# Side-chain replacements in a minibinder for a bacterial carrier domain

A methionine sits on a helix of our target, a carrier domain-containing protein from Pseudomonadota, and an 88-residue helical minibinder gathers side chains around it. Every structure and binding effect here is computed rather than measured.

Target: MMSSEVKDVIDRVIRKIAEERSLSLPALKGDTEVVDELGFSSMMVAGLIANLEEEFGVDPFQDEDVMITDIRTIKHLCDVYVSCLARSR

Starting binder: SKIERLKELLEIAESGGGDPEEVAREIEEVIWEAVEYAINLNRRAYGEAGYRSALSFIKKLSEEPGATIVDQGRAVYEFIQKAEEVLQ

Predicted starting complex, target first:
């Protein structure tokens, strides 16, 4: 799956979660901080990750080398799933 | 550790001994790492089924109407304790 396709999915899930909670979102750029700039609580970020597993059908944290706390930006999150999808397929 | 800090904060919240808003902010600061730890611990304890169960648990917890950050922290902490009992 190309990185642009991965970003499109991530953007859609972020917007879905924000809409469900009536949150206003900034521009969703690669350097946008997932926690600090989206206004997501830590539990909302955890919910985001769980939704992405459902969307992509992969577990990016199967390998012990990938830590959830290493993800800071939308680009980092995209990179994690792109790498995981390449390994899985 | 962040898990030990989470336990301390939950105890403060339940006792009423601290400023509730400050305690909530501190729980918010540590809960992300606690969630990551819980997911990885459940994968170690129960394999792929544990990982998926932990994700489902976290998703439902994040969507729970009216849950405070203290409620969420308590649930995550208890989830961690169960997995640690299996791995001891």

That methionine is Met43, contacted by binder Ile31, Leu61, Ser62 and Gln72. Each design makes replacements in the best binder so far, called the parent, and is compared with it.

## p.Ile58Asn

Binder Ile58, on helix 3, rests against target Ala46. With asparagine there, the predicted interaction suffers. No reliable pose emerges, but a polar amide probably suits alanine's methyl group poorly.

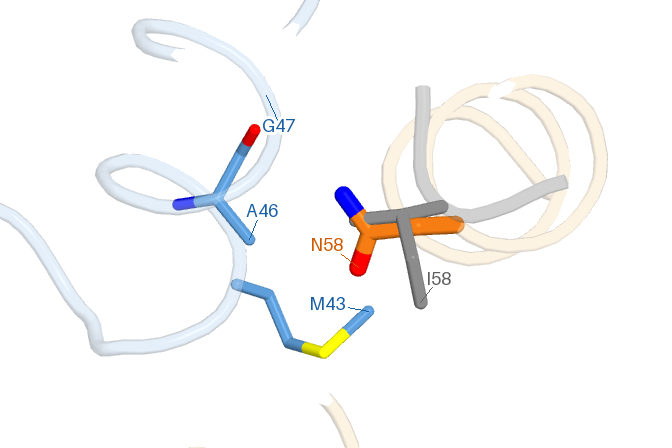
p.Ile58Asn, with the old side chain gray, the new one orange, and target Met43, Ala46 and Gly47 blue. Dashes in these pictures mark polar contacts in a single prediction; the text follows the consensus of the predictions, so the two can differ.

## p.Tyr51Arg

Binder Tyr51, on helix 3, touches and hydrogen-bonds to target Asp59. Put simply, the arginine variant should stick about as before. Arg51 forms a salt bridge with Asp59, apparently an even trade. The parent stays.

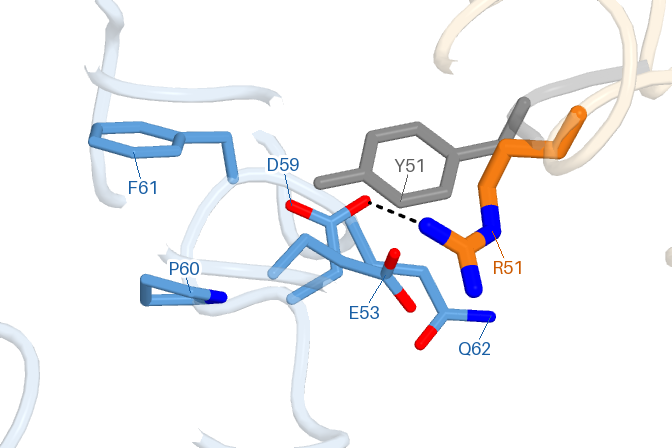
p.Tyr51Arg beside target Glu53, Asp59 and Gln62.

## p.Lys59Asp

Binder Lys59, on helix 3, forms a salt bridge with target Glu54. The aspartate variant should bind less avidly than the parent. Its pose is uncertain, but reversing the charge plausibly turns attraction into repulsion.

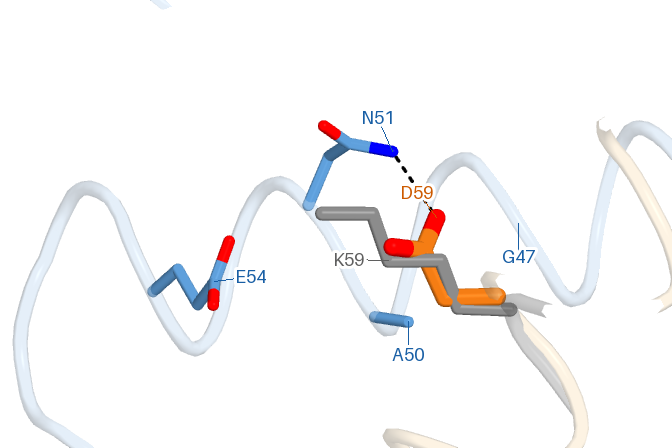
p.Lys59Asp near target Asn51 and Glu54.

## p.Leu55Tyr

Binder Leu55, on helix 3, lies against target Ala50 and Glu53. Tyrosine is predicted to be highly beneficial for binding. It keeps those contacts, reaches target Ile49 and hydrogen-bonds to Asp59. The ring likely covers more nonpolar surface while delivering its hydroxyl to the carboxylate. This design becomes the parent.

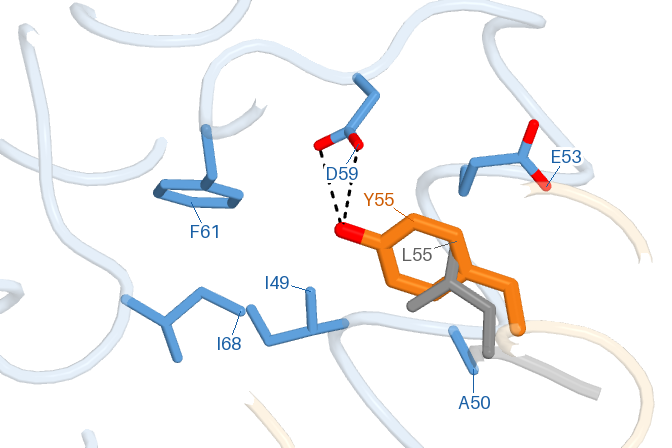
p.Leu55Tyr among target Ile49, Ala50, Glu53 and Asp59.

## p.Val35Arg + p.Tyr51Phe

Binder Val35, on helix 2, touches target Ala46, while binder Tyr51 now leans on target Glu53 and Asp59. The prediction for this pair is strongly unfavorable, with no dependable pose. A bulky, charged arginine may fit badly against Ala46, though neither replacement is tested alone.

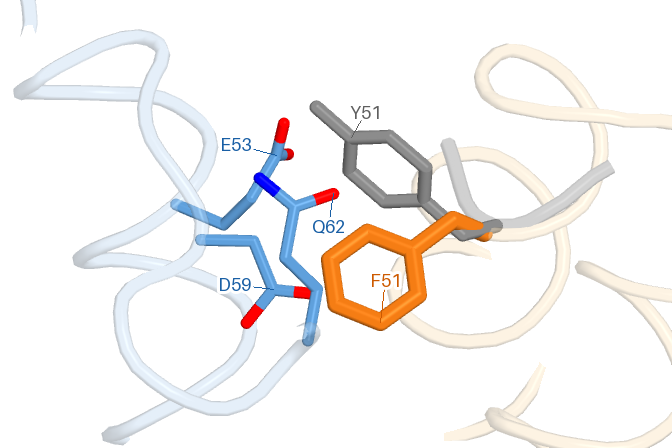
p.Tyr51Phe, laid onto the earlier design's pose, near target Glu53, Asp59 and Gln62.

## p.Arg52Leu + p.Ile58Leu

On binder helix 3, Arg52 makes a salt bridge with target Glu53, and Ile58 meets target Ala46. With leucine at both positions, predicted affinity falls sharply. The pose is unresolved, so the lost charge, the shifted branching or both could be responsible.

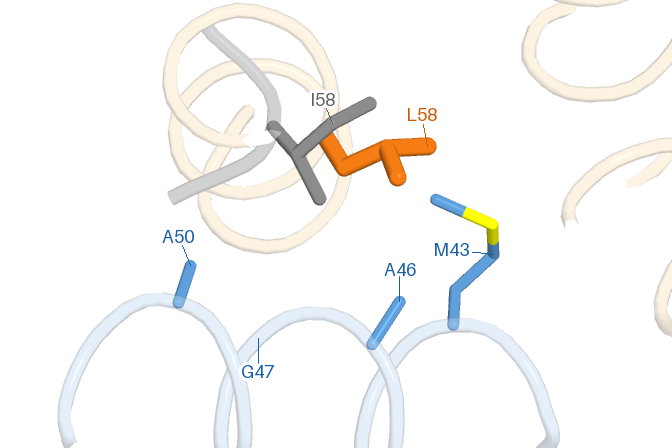
p.Ile58Leu facing target Met43, Ala46 and Ala50.

## p.Glu28Met + p.Ser62Gln

Binder Glu28, on helix 2, touches target Ser41 and hydrogen-bonds with Ser42. Binder Ser62, on helix 3, touches target Met43, and its backbone hydrogen-bonds to target Arg21. The modelled interaction suffers greatly, leaving no trustworthy pose. Methionine cannot reproduce glutamate's side-chain hydrogen bonding, and glutamine may be too large, but their effects cannot be separated.

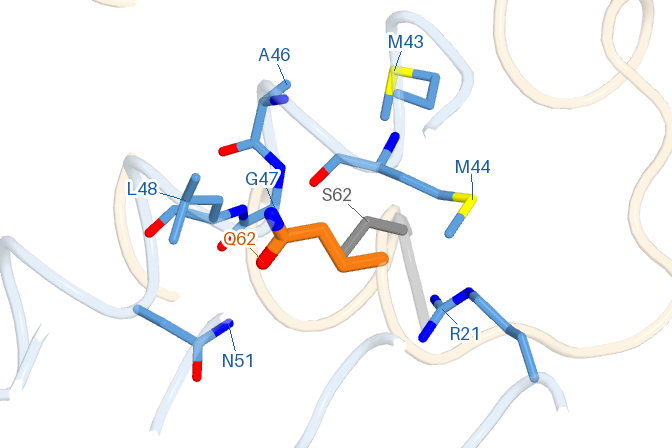
p.Ser62Gln, laid onto the earlier design's pose, near target Arg21, Met43 and Gly47.

## p.Ser62His

Here binder Ser62, beside target Arg21 and Met43, changes alone. Put simply, histidine is expected to make the binder stick far less tightly. Its placement is unclear, but limited room would fit both this result and the glutamine design.

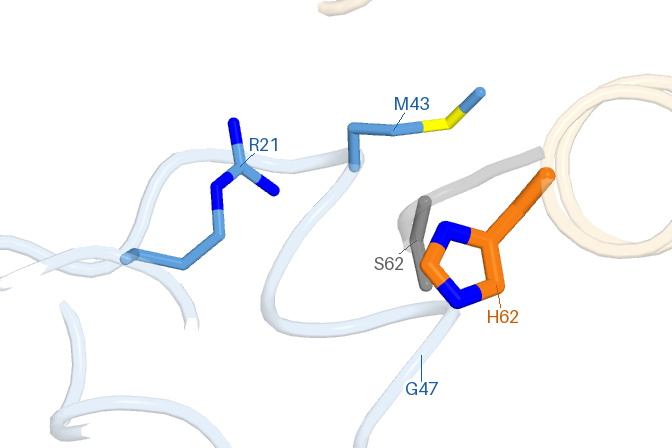
p.Ser62His with target Arg21, Met43 and Gly47.

## p.Lys59Ser

In this parent, binder Lys59 touches target Asn51 and pairs with Glu54. The serine variant should bind much less avidly. No convincing pose results. Serine adds no repelling charge, which suggests that lysine's reach and positive charge matter in themselves.

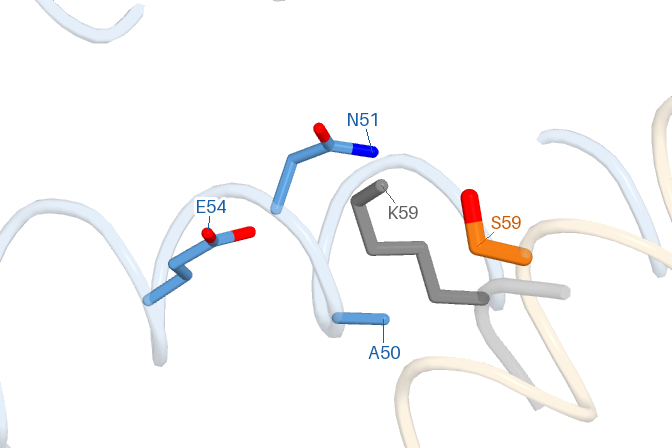
p.Lys59Ser opposite target Ala50, Asn51 and Glu54.

## p.Ile58Thr

Binder Ile58, against target Ala46, becomes a smaller, more polar threonine. This is predicted to be very detrimental to binding. Thr58 still touches Ala46, but packing is lost between binder Glu28 and target Ser42, and between binder Val35 and target Ala46. Isoleucine's nonpolar shape may help seat the neighboring helix.

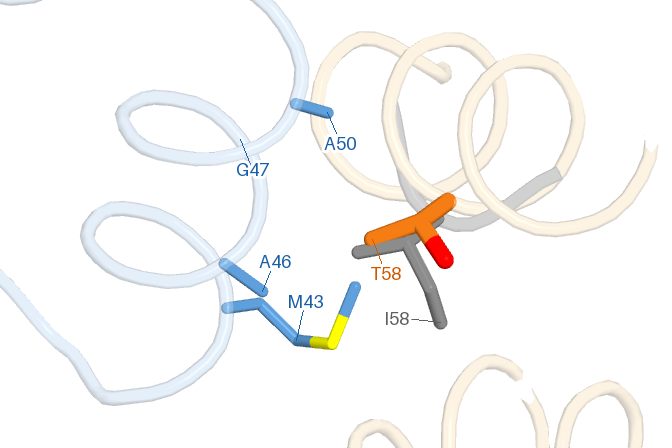
p.Ile58Thr beside target Met43, Ala46 and Ala50.

## p.Glu36Gln + p.Tyr51Ser

Binder Glu36, on helix 2, contacts target Met67 and Ile68, hydrogen-bonding to the latter's backbone. Binder Tyr51 rests on target Glu53 and Asp59. The computed effect on binding is favorable.

Gln36 hydrogen-bonds to the backbone of target Phe61, Val66 and Ile68, while Ser51 makes no lasting contact. An amide both donates and accepts hydrogen bonds, which may suit exposed backbone, although neither replacement can take sole credit. Both enter the new parent.

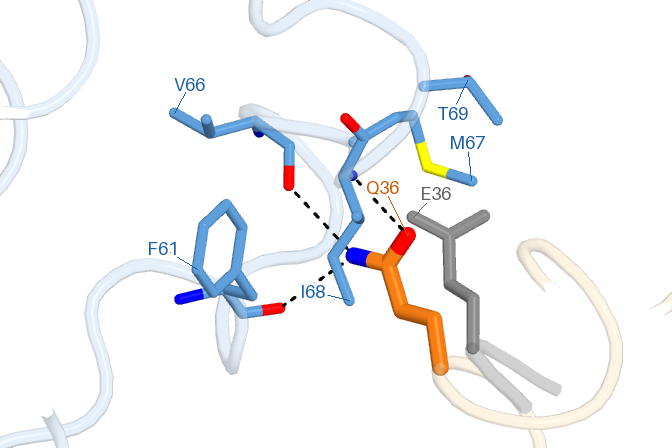
p.Glu36Gln alongside target Phe61, Val66, Met67 and Ile68.

## p.Glu33Gln

Binder Glu33, on helix 2, only grazes target Thr69. With glutamine, affinity is expected to stay roughly put. Contact remains just as light, suggesting that this charge matters little. The parent keeps Glu33.

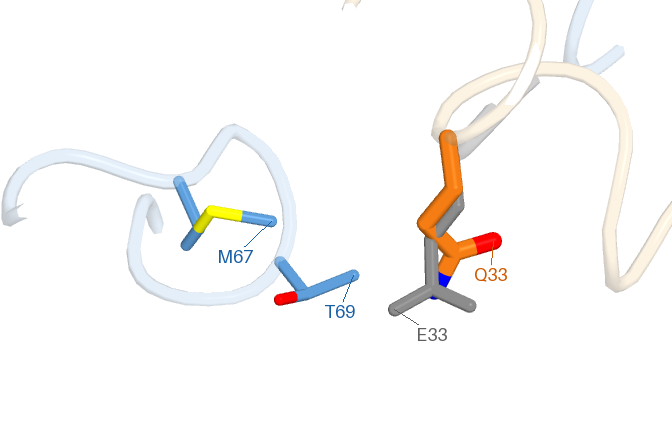
p.Glu33Gln near target Met67 and Thr69.

## p.Leu61Phe

Binder Leu61, on helix 3, sits against target Met43. With phenylalanine, the predicted interaction suffers badly. The ring finds no stable target contact, and binder Trp32 and Gln36 lose packing against target Thr69 and Ile68, respectively. Its rigid bulk perhaps shifts how the binder sits.

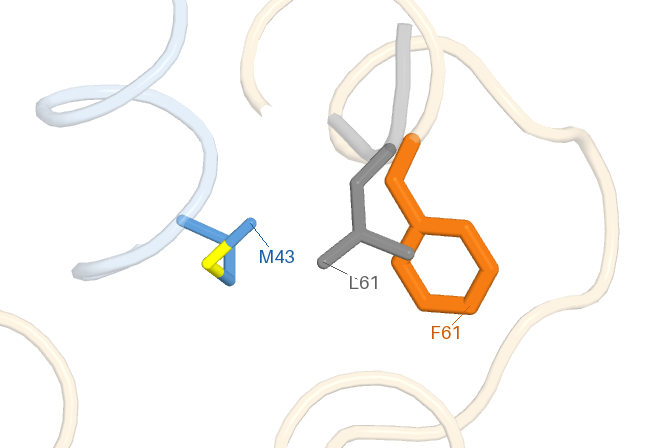
p.Leu61Phe beside target Met43.

## p.Trp32Leu

Binder Trp32, on helix 2, hydrogen-bonds to target Ser42 and also touches Val45, Ile68 and Thr69. Put simply, leucine should make this binder stick far more tightly.

Leu32 gives up that hydrogen bond but nestles among target Ser42, Val45, Ala46 and Ile68. Binder Asn40 also gains a hydrogen bond to the backbone of target Phe61. The smaller side chain may let helix 2 settle more snugly. This design becomes the parent.

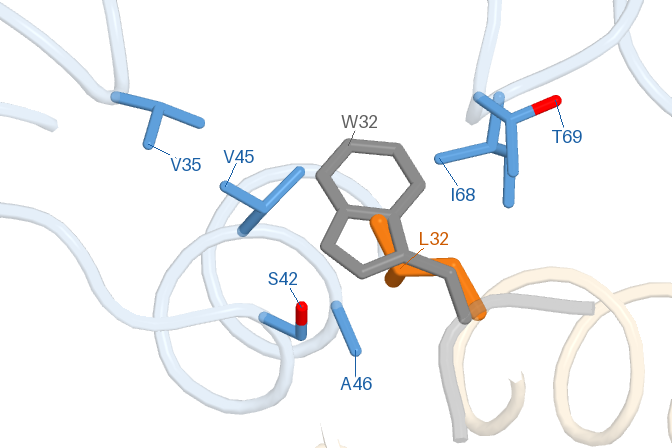
p.Trp32Leu among target Ser42, Val45, Ala46 and Ile68.

## p.Gln36Trp

Binder Gln36 hydrogen-bonds to the target backbone at Phe61, Val66 and Ile68. The tryptophan variant should bind less avidly than the parent. Of those bonds, Trp36 retains only that to Phe61. Binder Asn40 also loses its hydrogen bond, and Leu32 its contact with target Ser42. A bulky indole, able only to donate, probably cannot stand in for the amide.

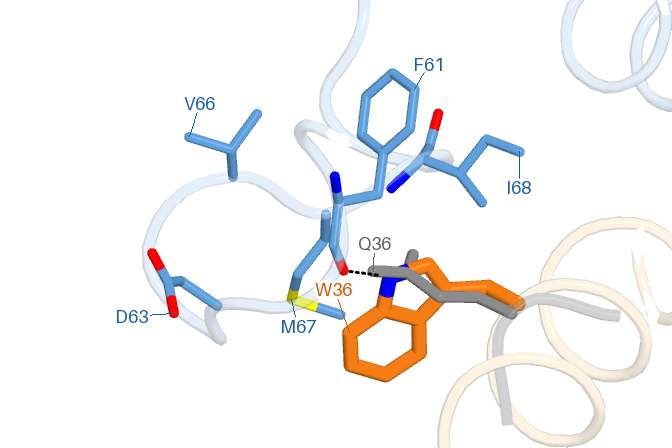
p.Gln36Trp near target Phe61, Val66, Met67 and Ile68.

## p.Glu28Ile + p.Glu63Leu

Binder Glu28 hydrogen-bonds with target Ser42, while binder Glu63, on helix 3, lies near the like-charged target Glu20. This pair is predicted to be about neutral for binding.

Ile28 merely brushes Ser42, and binder Ile31 loses contact with target Met43. Meanwhile, Leu63 rests against Glu20, and binder Lys59 gains a hydrogen bond to target Asn51. Relief from repulsion may offset the losses. The parent stays.

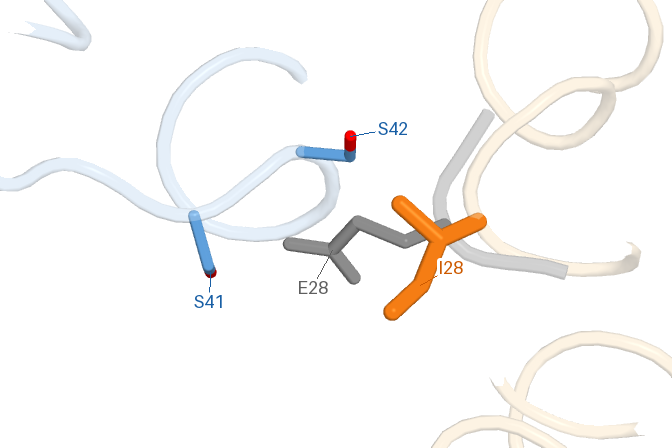
p.Glu28Ile beside target Ser41 and Ser42.

## The resulting binder

The best design carries p.Trp32Leu + p.Glu36Gln + p.Tyr51Ser + p.Leu55Tyr. It is predicted to bind far better than the start, with a confidently modelled interface.

Final binder: SKIERLKELLEIAESGGGDPEEVAREIEEVILEAVQYAINLNRRAYGEAGSRSAYSFIKKLSEEPGATIVDQGRAVYEFIQKAEEVLQ

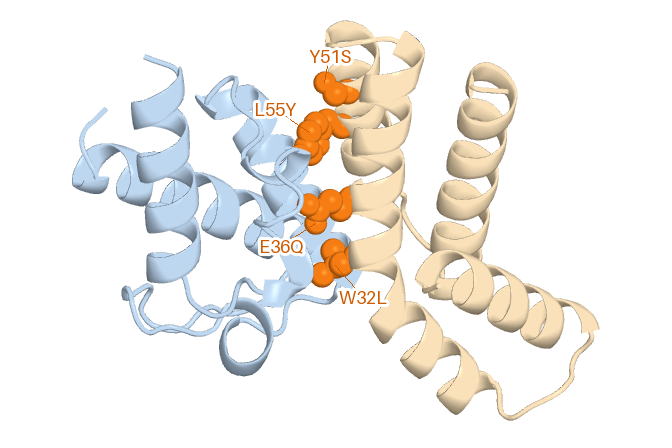
The whole final complex, with the target pale blue, the binder pale orange and side chains that differ from the start as orange spheres.

## What this target wants

The predictions favor well-fitted aliphatic side chains at the center: binder Leu32 against target Val45 and Ile68, binder Val35 and Ile58 against target Ala46, and binder Ile31 and Leu61 against target Met43.

Around that center, they favor polar groups that reach a partner. Binder Tyr55 spans nonpolar surface to target Asp59, and binder Lys59 pairs with target Glu54. Binder Gln36, introduced together with Ser51, offers an amide to the target's backbone. Binder positions 33 and 51 appear more forgiving.

In the binder, the predictions argue against polar residues at 58, short or acidic ones at 59, and bulky rings at 32, 36, 61 or 62. Evidence from paired replacements also suggests caution about adding a charge at 35 or removing the one at 52.